Side-chain changes in an antibody Fv against a phage protein

The target was a phage protein: MKTPHRIKLYIDKGTPKYNPTTGEYEQVEGMYKVVPCFVNAISQSKVFEEYGDRTQKVIVCRFNQEQVSFVQAEYQGALYEPVEAIDAPIKGSVRLRKVVE

The starting Fv, with its heavy chain (HC) and light chain (LC) each numbered sequentially, was: VH: QVQLVQSGAEVKKPGSSVKVSCKASGYTFTRSEISWVRQAPGQGLEYLGYIIVGVGYTNYNDKFKGRVTITADKSTSTAYMELSSLRSEDTAVYYCARGEQVKNPDEMDVWGQGTMVTVSS VL: DVVMTQSPLSLPVTLGQPASISCRSSQSLDDPNFPPELYWFQQRPGQSPRRLIYKVSNRDSGVPDRFSGSGSGTDFTLKISRVEAEDVGVYYCMQSEQDPYTFGQGTKLEIK

Co-folded model of the target and the binder:
Amino acid sequence: MKTPHRIKLYIDKGTPKYNPTTGEYEQVEGMYKVVPCFVNAISQSKVFEEYGDRTQKVIVCRFNQEQVSFVQAEYQGALYEPVEAIDAPIKGSVRLRKVVE
Amino acid sequence: QVQLVQSGAEVKKPGSSVKVSCKASGYTFTRSEISWVRQAPGQGLEYLGYIIVGVGYTNYNDKFKGRVTITADKSTSTAYMELSSLRSEDTAVYYCARGEQVKNPDEMDVWGQGTMVTVSS
Amino acid sequence: DVVMTQSPLSLPVTLGQPASISCRSSQSLDDPNFPPELYWFQQRPGQSPRRLIYKVSNRDSGVPDRFSGSGSGTDFTLKISRVEAEDVGVYYCMQSEQDPYTFGQGTKLEIK
Repeated sequence: MKTPHRIKLYIDKGTPKYNPTTGEYEQVEGMYKVVPCFVNAISQSKVFEEYGDRTQKVIVCRFNQEQVSFVQAEYQGALYEPVEAIDAPIKGSVRLRKVVE
Repeated sequence: QVQLVQSGAEVKKPGSSVKVSCKASGYTFTRSEISWVRQAPGQGLEYLGYIIVGVGYTNYNDKFKGRVTITADKSTSTAYMELSSLRSEDTAVYYCARGEQVKNPDEMDVWGQGTMVTVSS
Repeated sequence: DVVMTQSPLSLPVTLGQPASISCRSSQSLDDPNFPPELYWFQQRPGQSPRRLIYKVSNRDSGVPDRFSGSGSGTDFTLKISRVEAEDVGVYYCMQSEQDPYTFGQGTKLEIK
């Protein structure tokens, strides 16, 4: 399978860190890897059928190689989270829902 | 300063195992990747695998899968690479190298001094 | 596996002259949103490898500005604008876009 897309997989979200030189807390970006994938959107009718909510945006991300478990992902500037929590390495596909702010 | 210090040279017999250590200092060990690379005498560089230290995730080159085990001890800031069922073609210098996993993740920016492993009958 | 092919494998150069090393990948490393995961390393005689360039064109701290990297797709180049005696060694490209990470064969730079 070709993997024309790239996705940022956050292994953790990072924690603000105090900088004694400036006297301020600095945002520390979480640990992440950028990995090859193939991304498809799930139709709104399928989203409603499986999750009961037509307003969710859900994508399927497919990997050719095993990937580290992650807590969030960033794809095309939007933040996603796994539909079901991931606590082990992923091989195959994962469903991600867009994080609503 | 960021530093990776490896264990000393080893001489091994075919069929045995070797475990090389890589002690890290000068940075947050648990927010990094440690890769292992070897170089046979007069030859190029060959990737063995890596560990993402903070979560313990490992990835291995399939050429060595089943013979290579990469681990890390967070309490001593030390990564390990164990190669089993040694053969003469495993004679090489073994390197550890750090990859950044935060801010601007990248690969192999700091290298250990290397560990010579000699496999002889 | 992504195969990385370097040329030339041996590069004799006169001091003060430019040098150019080619690295070609067996598949494109391009992505619209992320720089290619393409790296250059220098290994001086008897030493560990040292990273020179990360993600195609970014020089590491302490690397002289006579070193530059460029390229896209399957074609990447390391250039040294004026070769100095300390530049003697073997240069490797590497990709970490896909597992396993793979290196080129190395290019031995010598002063003639």

All structures and binding outcomes here were computed predictions, not laboratory measurements.

1. LC D31I replaced a CDR-L1 aspartate that rested against target Arg6. As a variant of the starting design, the first incumbent, it was predicted to be a far weaker binder and was dropped. It could not be placed reliably on the target. A negative charge probably suited the positive arginine better than a hydrocarbon did.

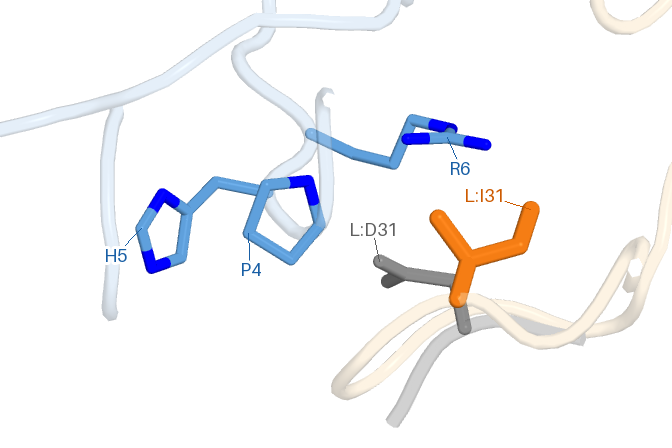
LC D31I near target Pro4, His5 and Arg6, with the old side chain gray, the new one orange and target residues blue. In every panel, a dashed line is a polar contact in that particular model; the text goes by what most predictions agree on, which may be fewer bonds.

2. HC Y50F removed the hydroxyl from a CDR-H2 tyrosine that only grazed target Lys33. In the model, this appeared to leave the Fv far worse at binding, so Tyr50 stayed. No dependable pose emerged. The hydroxyl may have supported the polar surroundings of Lys33, but so slight a contact did not explain the loss.

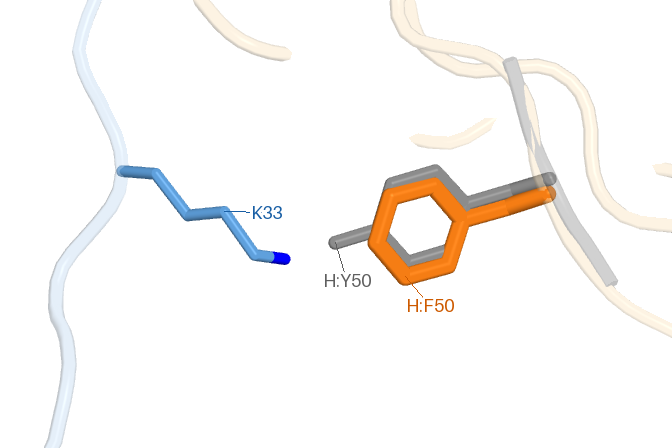
HC Y50F beside target Lys33.

3. HC I52Y changed a CDR-H2 isoleucine that packed against target Ile11 and Val68. Relative to the incumbent, the variant was predicted to bind far worse and was set aside. Its placement was uncertain, perhaps because the larger ring could not fit against this aliphatic patch.

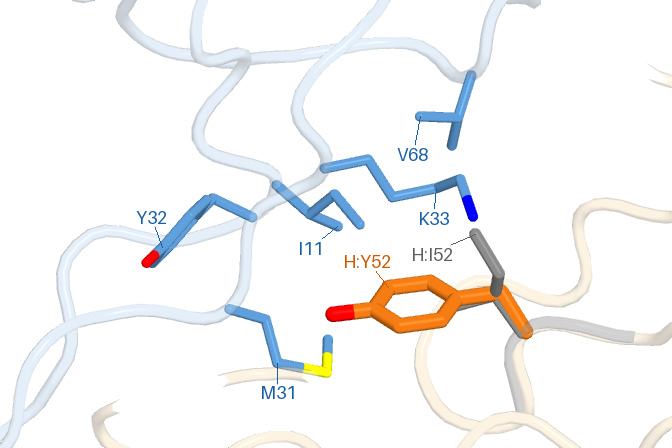
HC I52Y laid onto the incumbent's pose, with target Ile11, Lys33 and Val68.

4. HC R31E reversed the charge of a CDR-H1 arginine that formed a salt bridge with target Asp12 and lay against target Met31. The change produced far weaker predicted binding and was discarded. The model found no convincing arrangement, plausibly because attraction to Asp12 had become repulsion.

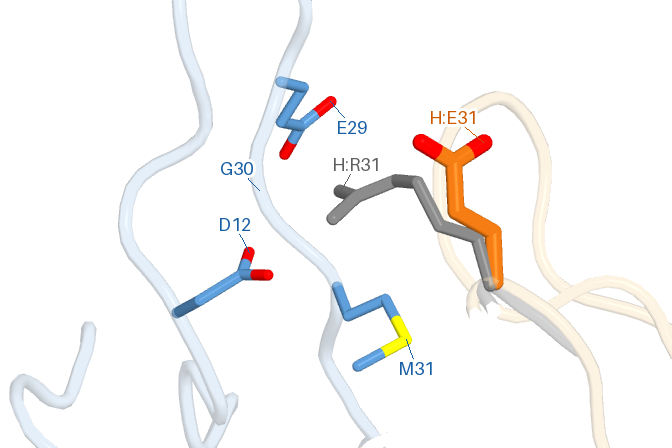
HC R31E laid onto the incumbent's pose, with target Asp12, Glu29 and Met31.

5. HC I52L swapped the isoleucine on target Ile11 and Val68 for its isomer. The modelled interaction suffered greatly, and the incumbent stood. The new contacts could not be resolved. Since leucine has the same size and similar hydrophobicity, the position of the branch probably mattered.

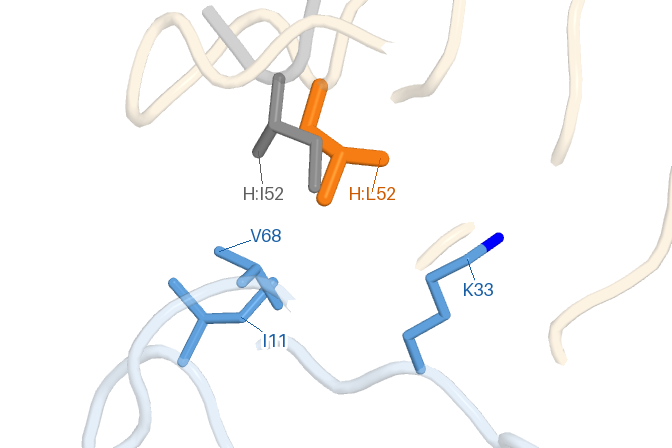
HC I52L with target Ile11, Lys33 and Val68.

6. LC L29F enlarged a CDR-L1 leucine that had no consistent contact with the target. This variant was a stronger predicted binder and became the incumbent. Phe29 only brushed target Arg6. Elsewhere, HC Arg31 gained a hydrogen bond to the backbone of target Glu29, while LC Glu97 lost its packing against Arg6 but kept the salt bridge. The benefit may have been indirect, through a small adjustment of the loop and the Fv's seating.

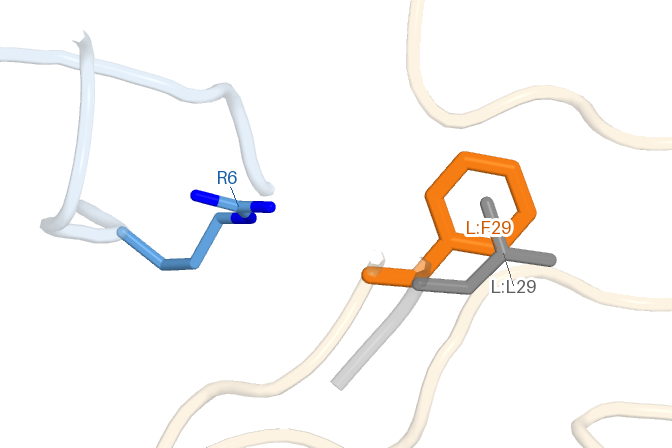
LC L29F near target Arg6.

7. HC I52D put an acid in place of the isoleucine touching target Ile11 and Val68. In the model, the Fv appeared far worse at binding than the incumbent, and the change was rejected. No reliable complex resulted. Burying a charge against nonpolar side chains, with nothing to replace its bound water, was probably costly.

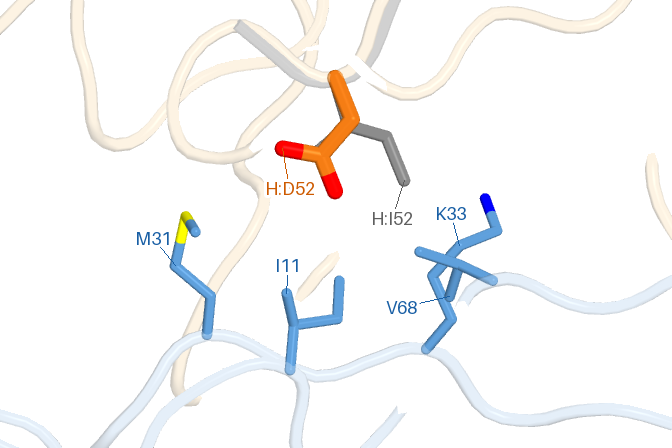
HC I52D laid onto the incumbent's pose, with target Ile11, Lys33 and Val68.

8. HC R31V removed the arginine that now engaged target Asp12, Met31 and the Glu29 backbone. Relative to the incumbent, it was expected to bind far worse, so Arg31 remained. The pose was uncertain. Valine's side chain can form neither salt bridge nor hydrogen bond, and the result suggested that losing the arginine was damaging even without charge reversal.

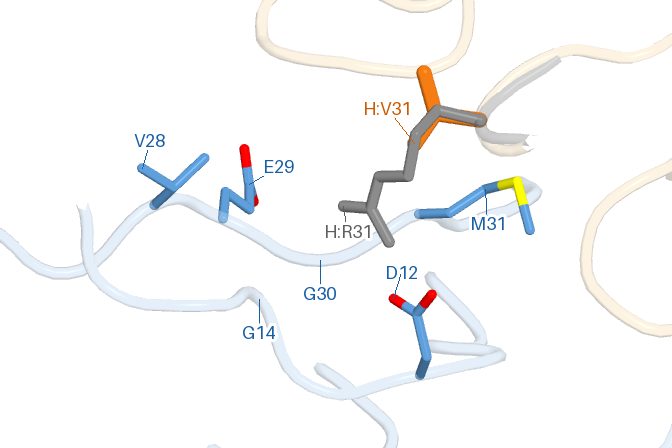
HC R31V with target Asp12, Glu29 and Met31.

9. LC D31T exchanged the aspartate against target Arg6 for a small, neutral, polar residue. What it produced was far weaker computed binding, and it was not kept. No trustworthy contacts emerged. Threonine and isoleucine both lack the charge and both branch near the backbone, so either feature could have been responsible.

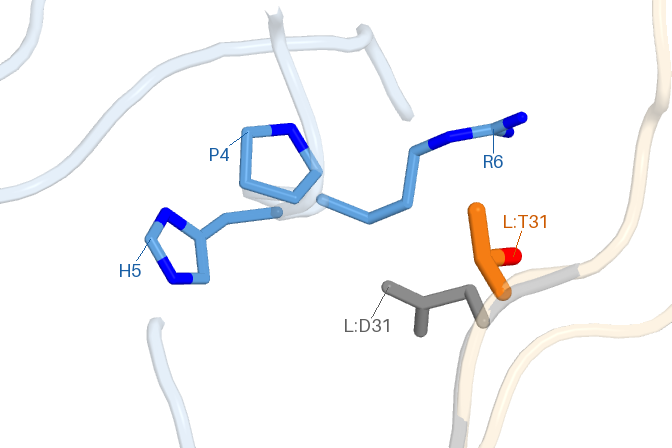
LC D31T near target Pro4, His5 and Arg6.

10. HC V55T altered a CDR-H2 valine that sat against target Ile11. The predicted interaction suffered heavily, leaving the incumbent in place. The variant had no well-defined pose. Threonine nearly matches valine in shape but trades a methyl for a hydroxyl, which suggested that this contact needed to be nonpolar.

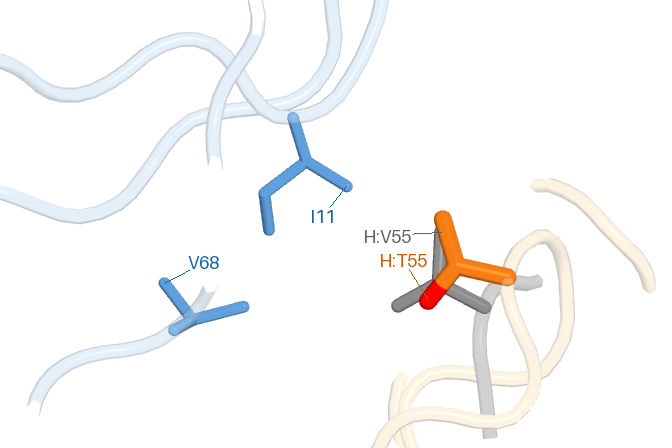
HC V55T with target Ile11 and Val68.

11. LC D99N neutralized a CDR-L3 aspartate whose backbone hydrogen-bonded to target Gln65. The variant was modelled as a stronger binder and became the incumbent, carrying LC L29F/D99N. Asn99 made the same backbone bond, so the contacts did not explain the gain. Removing a negative charge near target Glu66 may have eased repulsion.

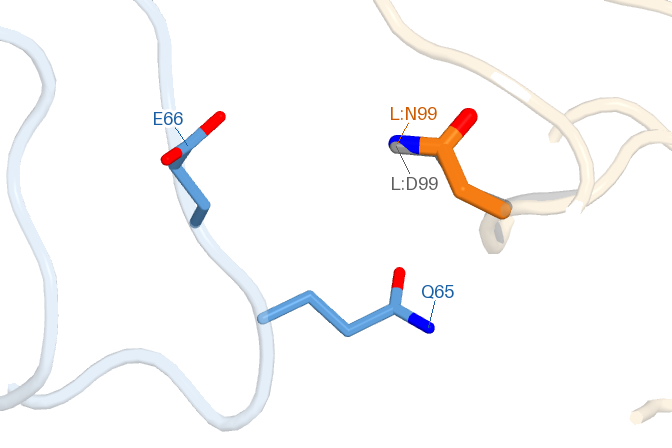
LC D99N with target Gln65 and Glu66.

12. HC I52W placed the largest side chain where isoleucine met target Ile11 and Val68. In the model, this appeared to leave the Fv far worse at binding, and Ile52 was retained. No credible pose was found. Together with tyrosine, leucine and aspartate, tryptophan pointed to a site selective for isoleucine's shape.

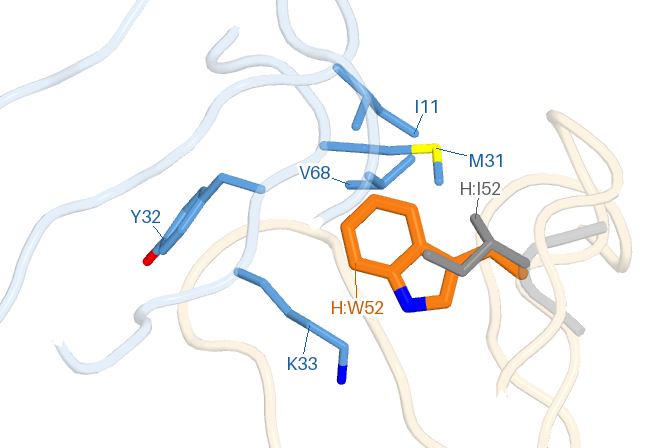
HC I52W with target Ile11, Lys33 and Val68.

13. LC E97S shortened a CDR-L3 glutamate that formed a salt bridge with target Arg6. Relative to the incumbent, it was predicted to bind about the same and was not adopted. Ser97 lost the bridge and only skimmed target Arg6 and Pro36. The bridge may have been worth little, as often happens when water competes for both charges.

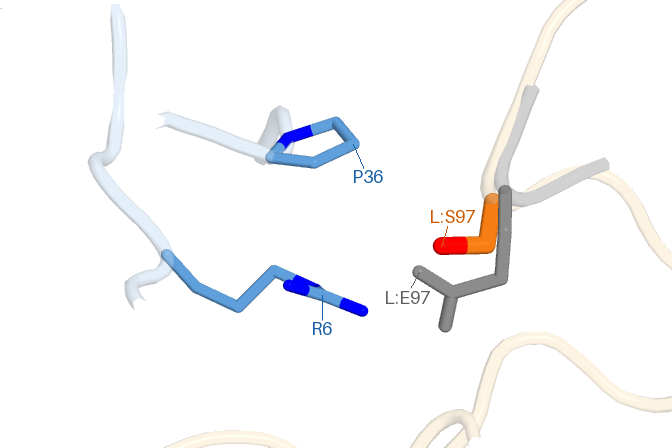
LC E97S with target Arg6 and Pro36.

14. HC Q101L replaced a CDR-H3 glutamine that leaned on target Met31 and shared a backbone-to-backbone hydrogen bond with target Tyr32. The change produced far tighter predicted binding and joined the incumbent. Leu101 kept both contacts and added packing against target Lys33. A nonpolar side chain probably suited the methionine and the lysine's hydrocarbon stem better than an amide had.

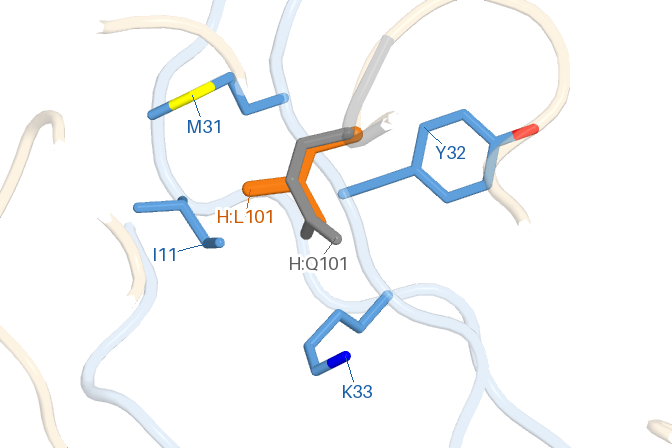
HC Q101L with target Ile11, Met31, Tyr32 and Lys33.

15. LC N99S trimmed the asparagine whose backbone bonded to target Gln65. The computed interaction was essentially unaffected, so Asn99 stayed. Serine preserved the bond, consistent with the earlier gain coming from loss of charge rather than from the amide itself.

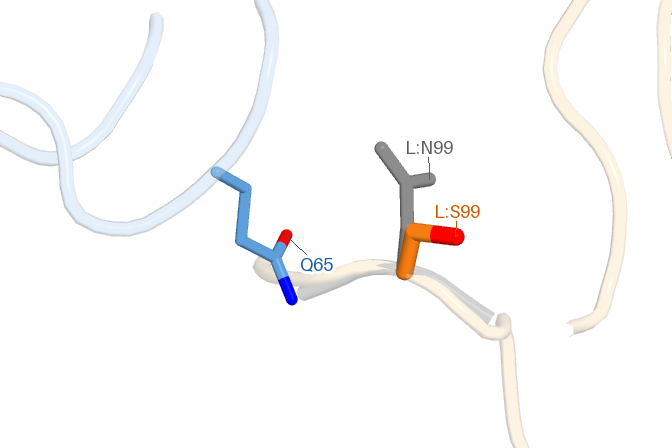
LC N99S beside target Gln65.

16. HC D106S changed a CDR-H3 aspartate that made no lasting contact with the target. The variant was predicted to be about as effective a binder as the incumbent and was not carried forward. Ser106 likewise found no regular partner, probably because the position lay too far from the target.

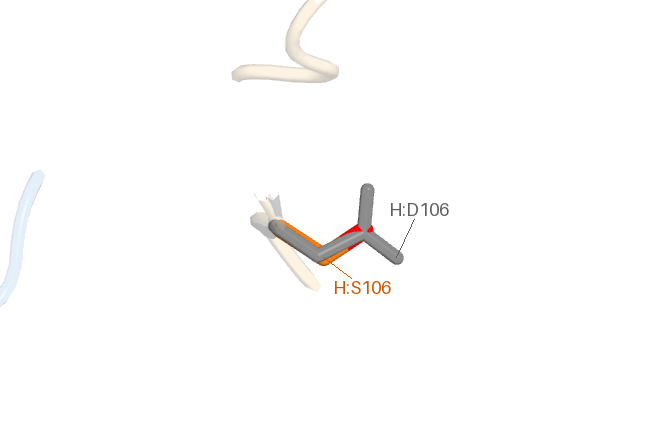
HC D106S, with no target residue close enough to be drawn.

17. HC K103H replaced a CDR-H3 lysine that lay against target Glu29 and hydrogen-bonded through its backbone to target Glu29 and Tyr32. In the model, the Fv appeared no better or worse at binding, and Lys103 stayed. His103 kept the Glu29 contacts and added a hydrogen bond there, but lost the bond to Tyr32. The gain and loss may have cancelled.

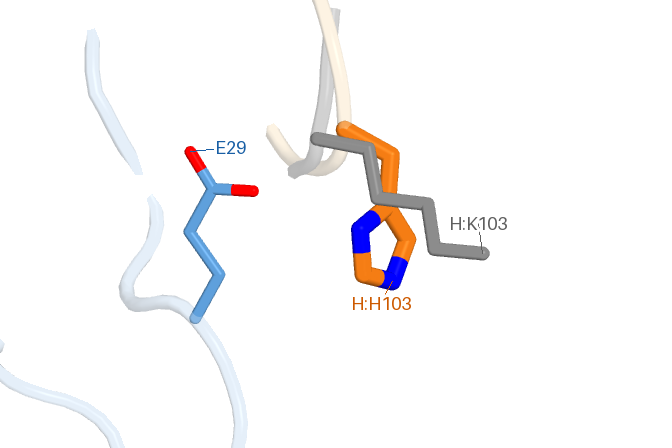
HC K103H beside target Glu29.

The best design combined LC L29F/D99N with HC Q101L. Its interface was confidently modelled, and it was predicted to bind far better than the start.

Its sequence was: VH: QVQLVQSGAEVKKPGSSVKVSCKASGYTFTRSEISWVRQAPGQGLEYLGYIIVGVGYTNYNDKFKGRVTITADKSTSTAYMELSSLRSEDTAVYYCARGELVKNPDEMDVWGQGTMVTVSS VL: DVVMTQSPLSLPVTLGQPASISCRSSQSFDDPNFPPELYWFQQRPGQSPRRLIYKVSNRDSGVPDRFSGSGSGTDFTLKISRVEAEDVGVYYCMQSEQNPYTFGQGTKLEIK

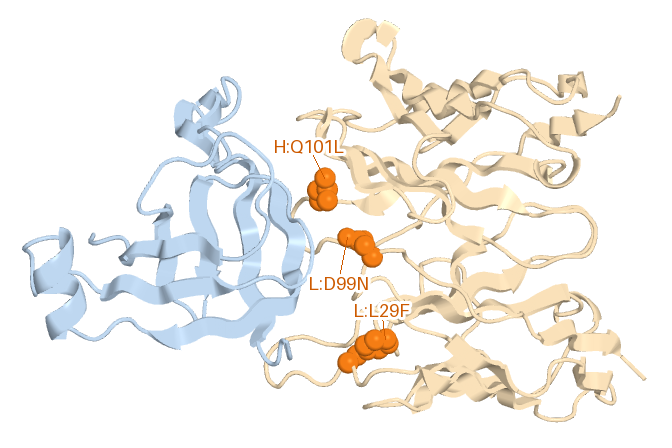
The final complex, with the target pale blue, the Fv pale orange and side chains that differ from the start as orange spheres.

The predictions favored closely fitted aliphatic side chains: HC Ile52 against target Ile11 and Val68, HC Val55 against Ile11, and HC Leu101 against target Met31 and Lys33. Alongside these they favored HC Arg31 facing target Asp12, LC Asp31 beside target Arg6, the hydroxyl of HC Tyr50, phenylalanine at LC 29 and a neutral polar residue at LC 99. HC Tyr57 and LC Phe34 supplied aromatic packing, and HC Glu33, HC Glu107 and LC Tyr101 made polar contacts with target Lys33, though no variant tested them. LC 97, HC 103 and HC 106 each tolerated the change tried. The predictions argued against reshaping or charging HC Ile52, making HC Val55 polar, removing the HC Tyr50 hydroxyl, or giving up the charged residue at position 31 of either antibody chain.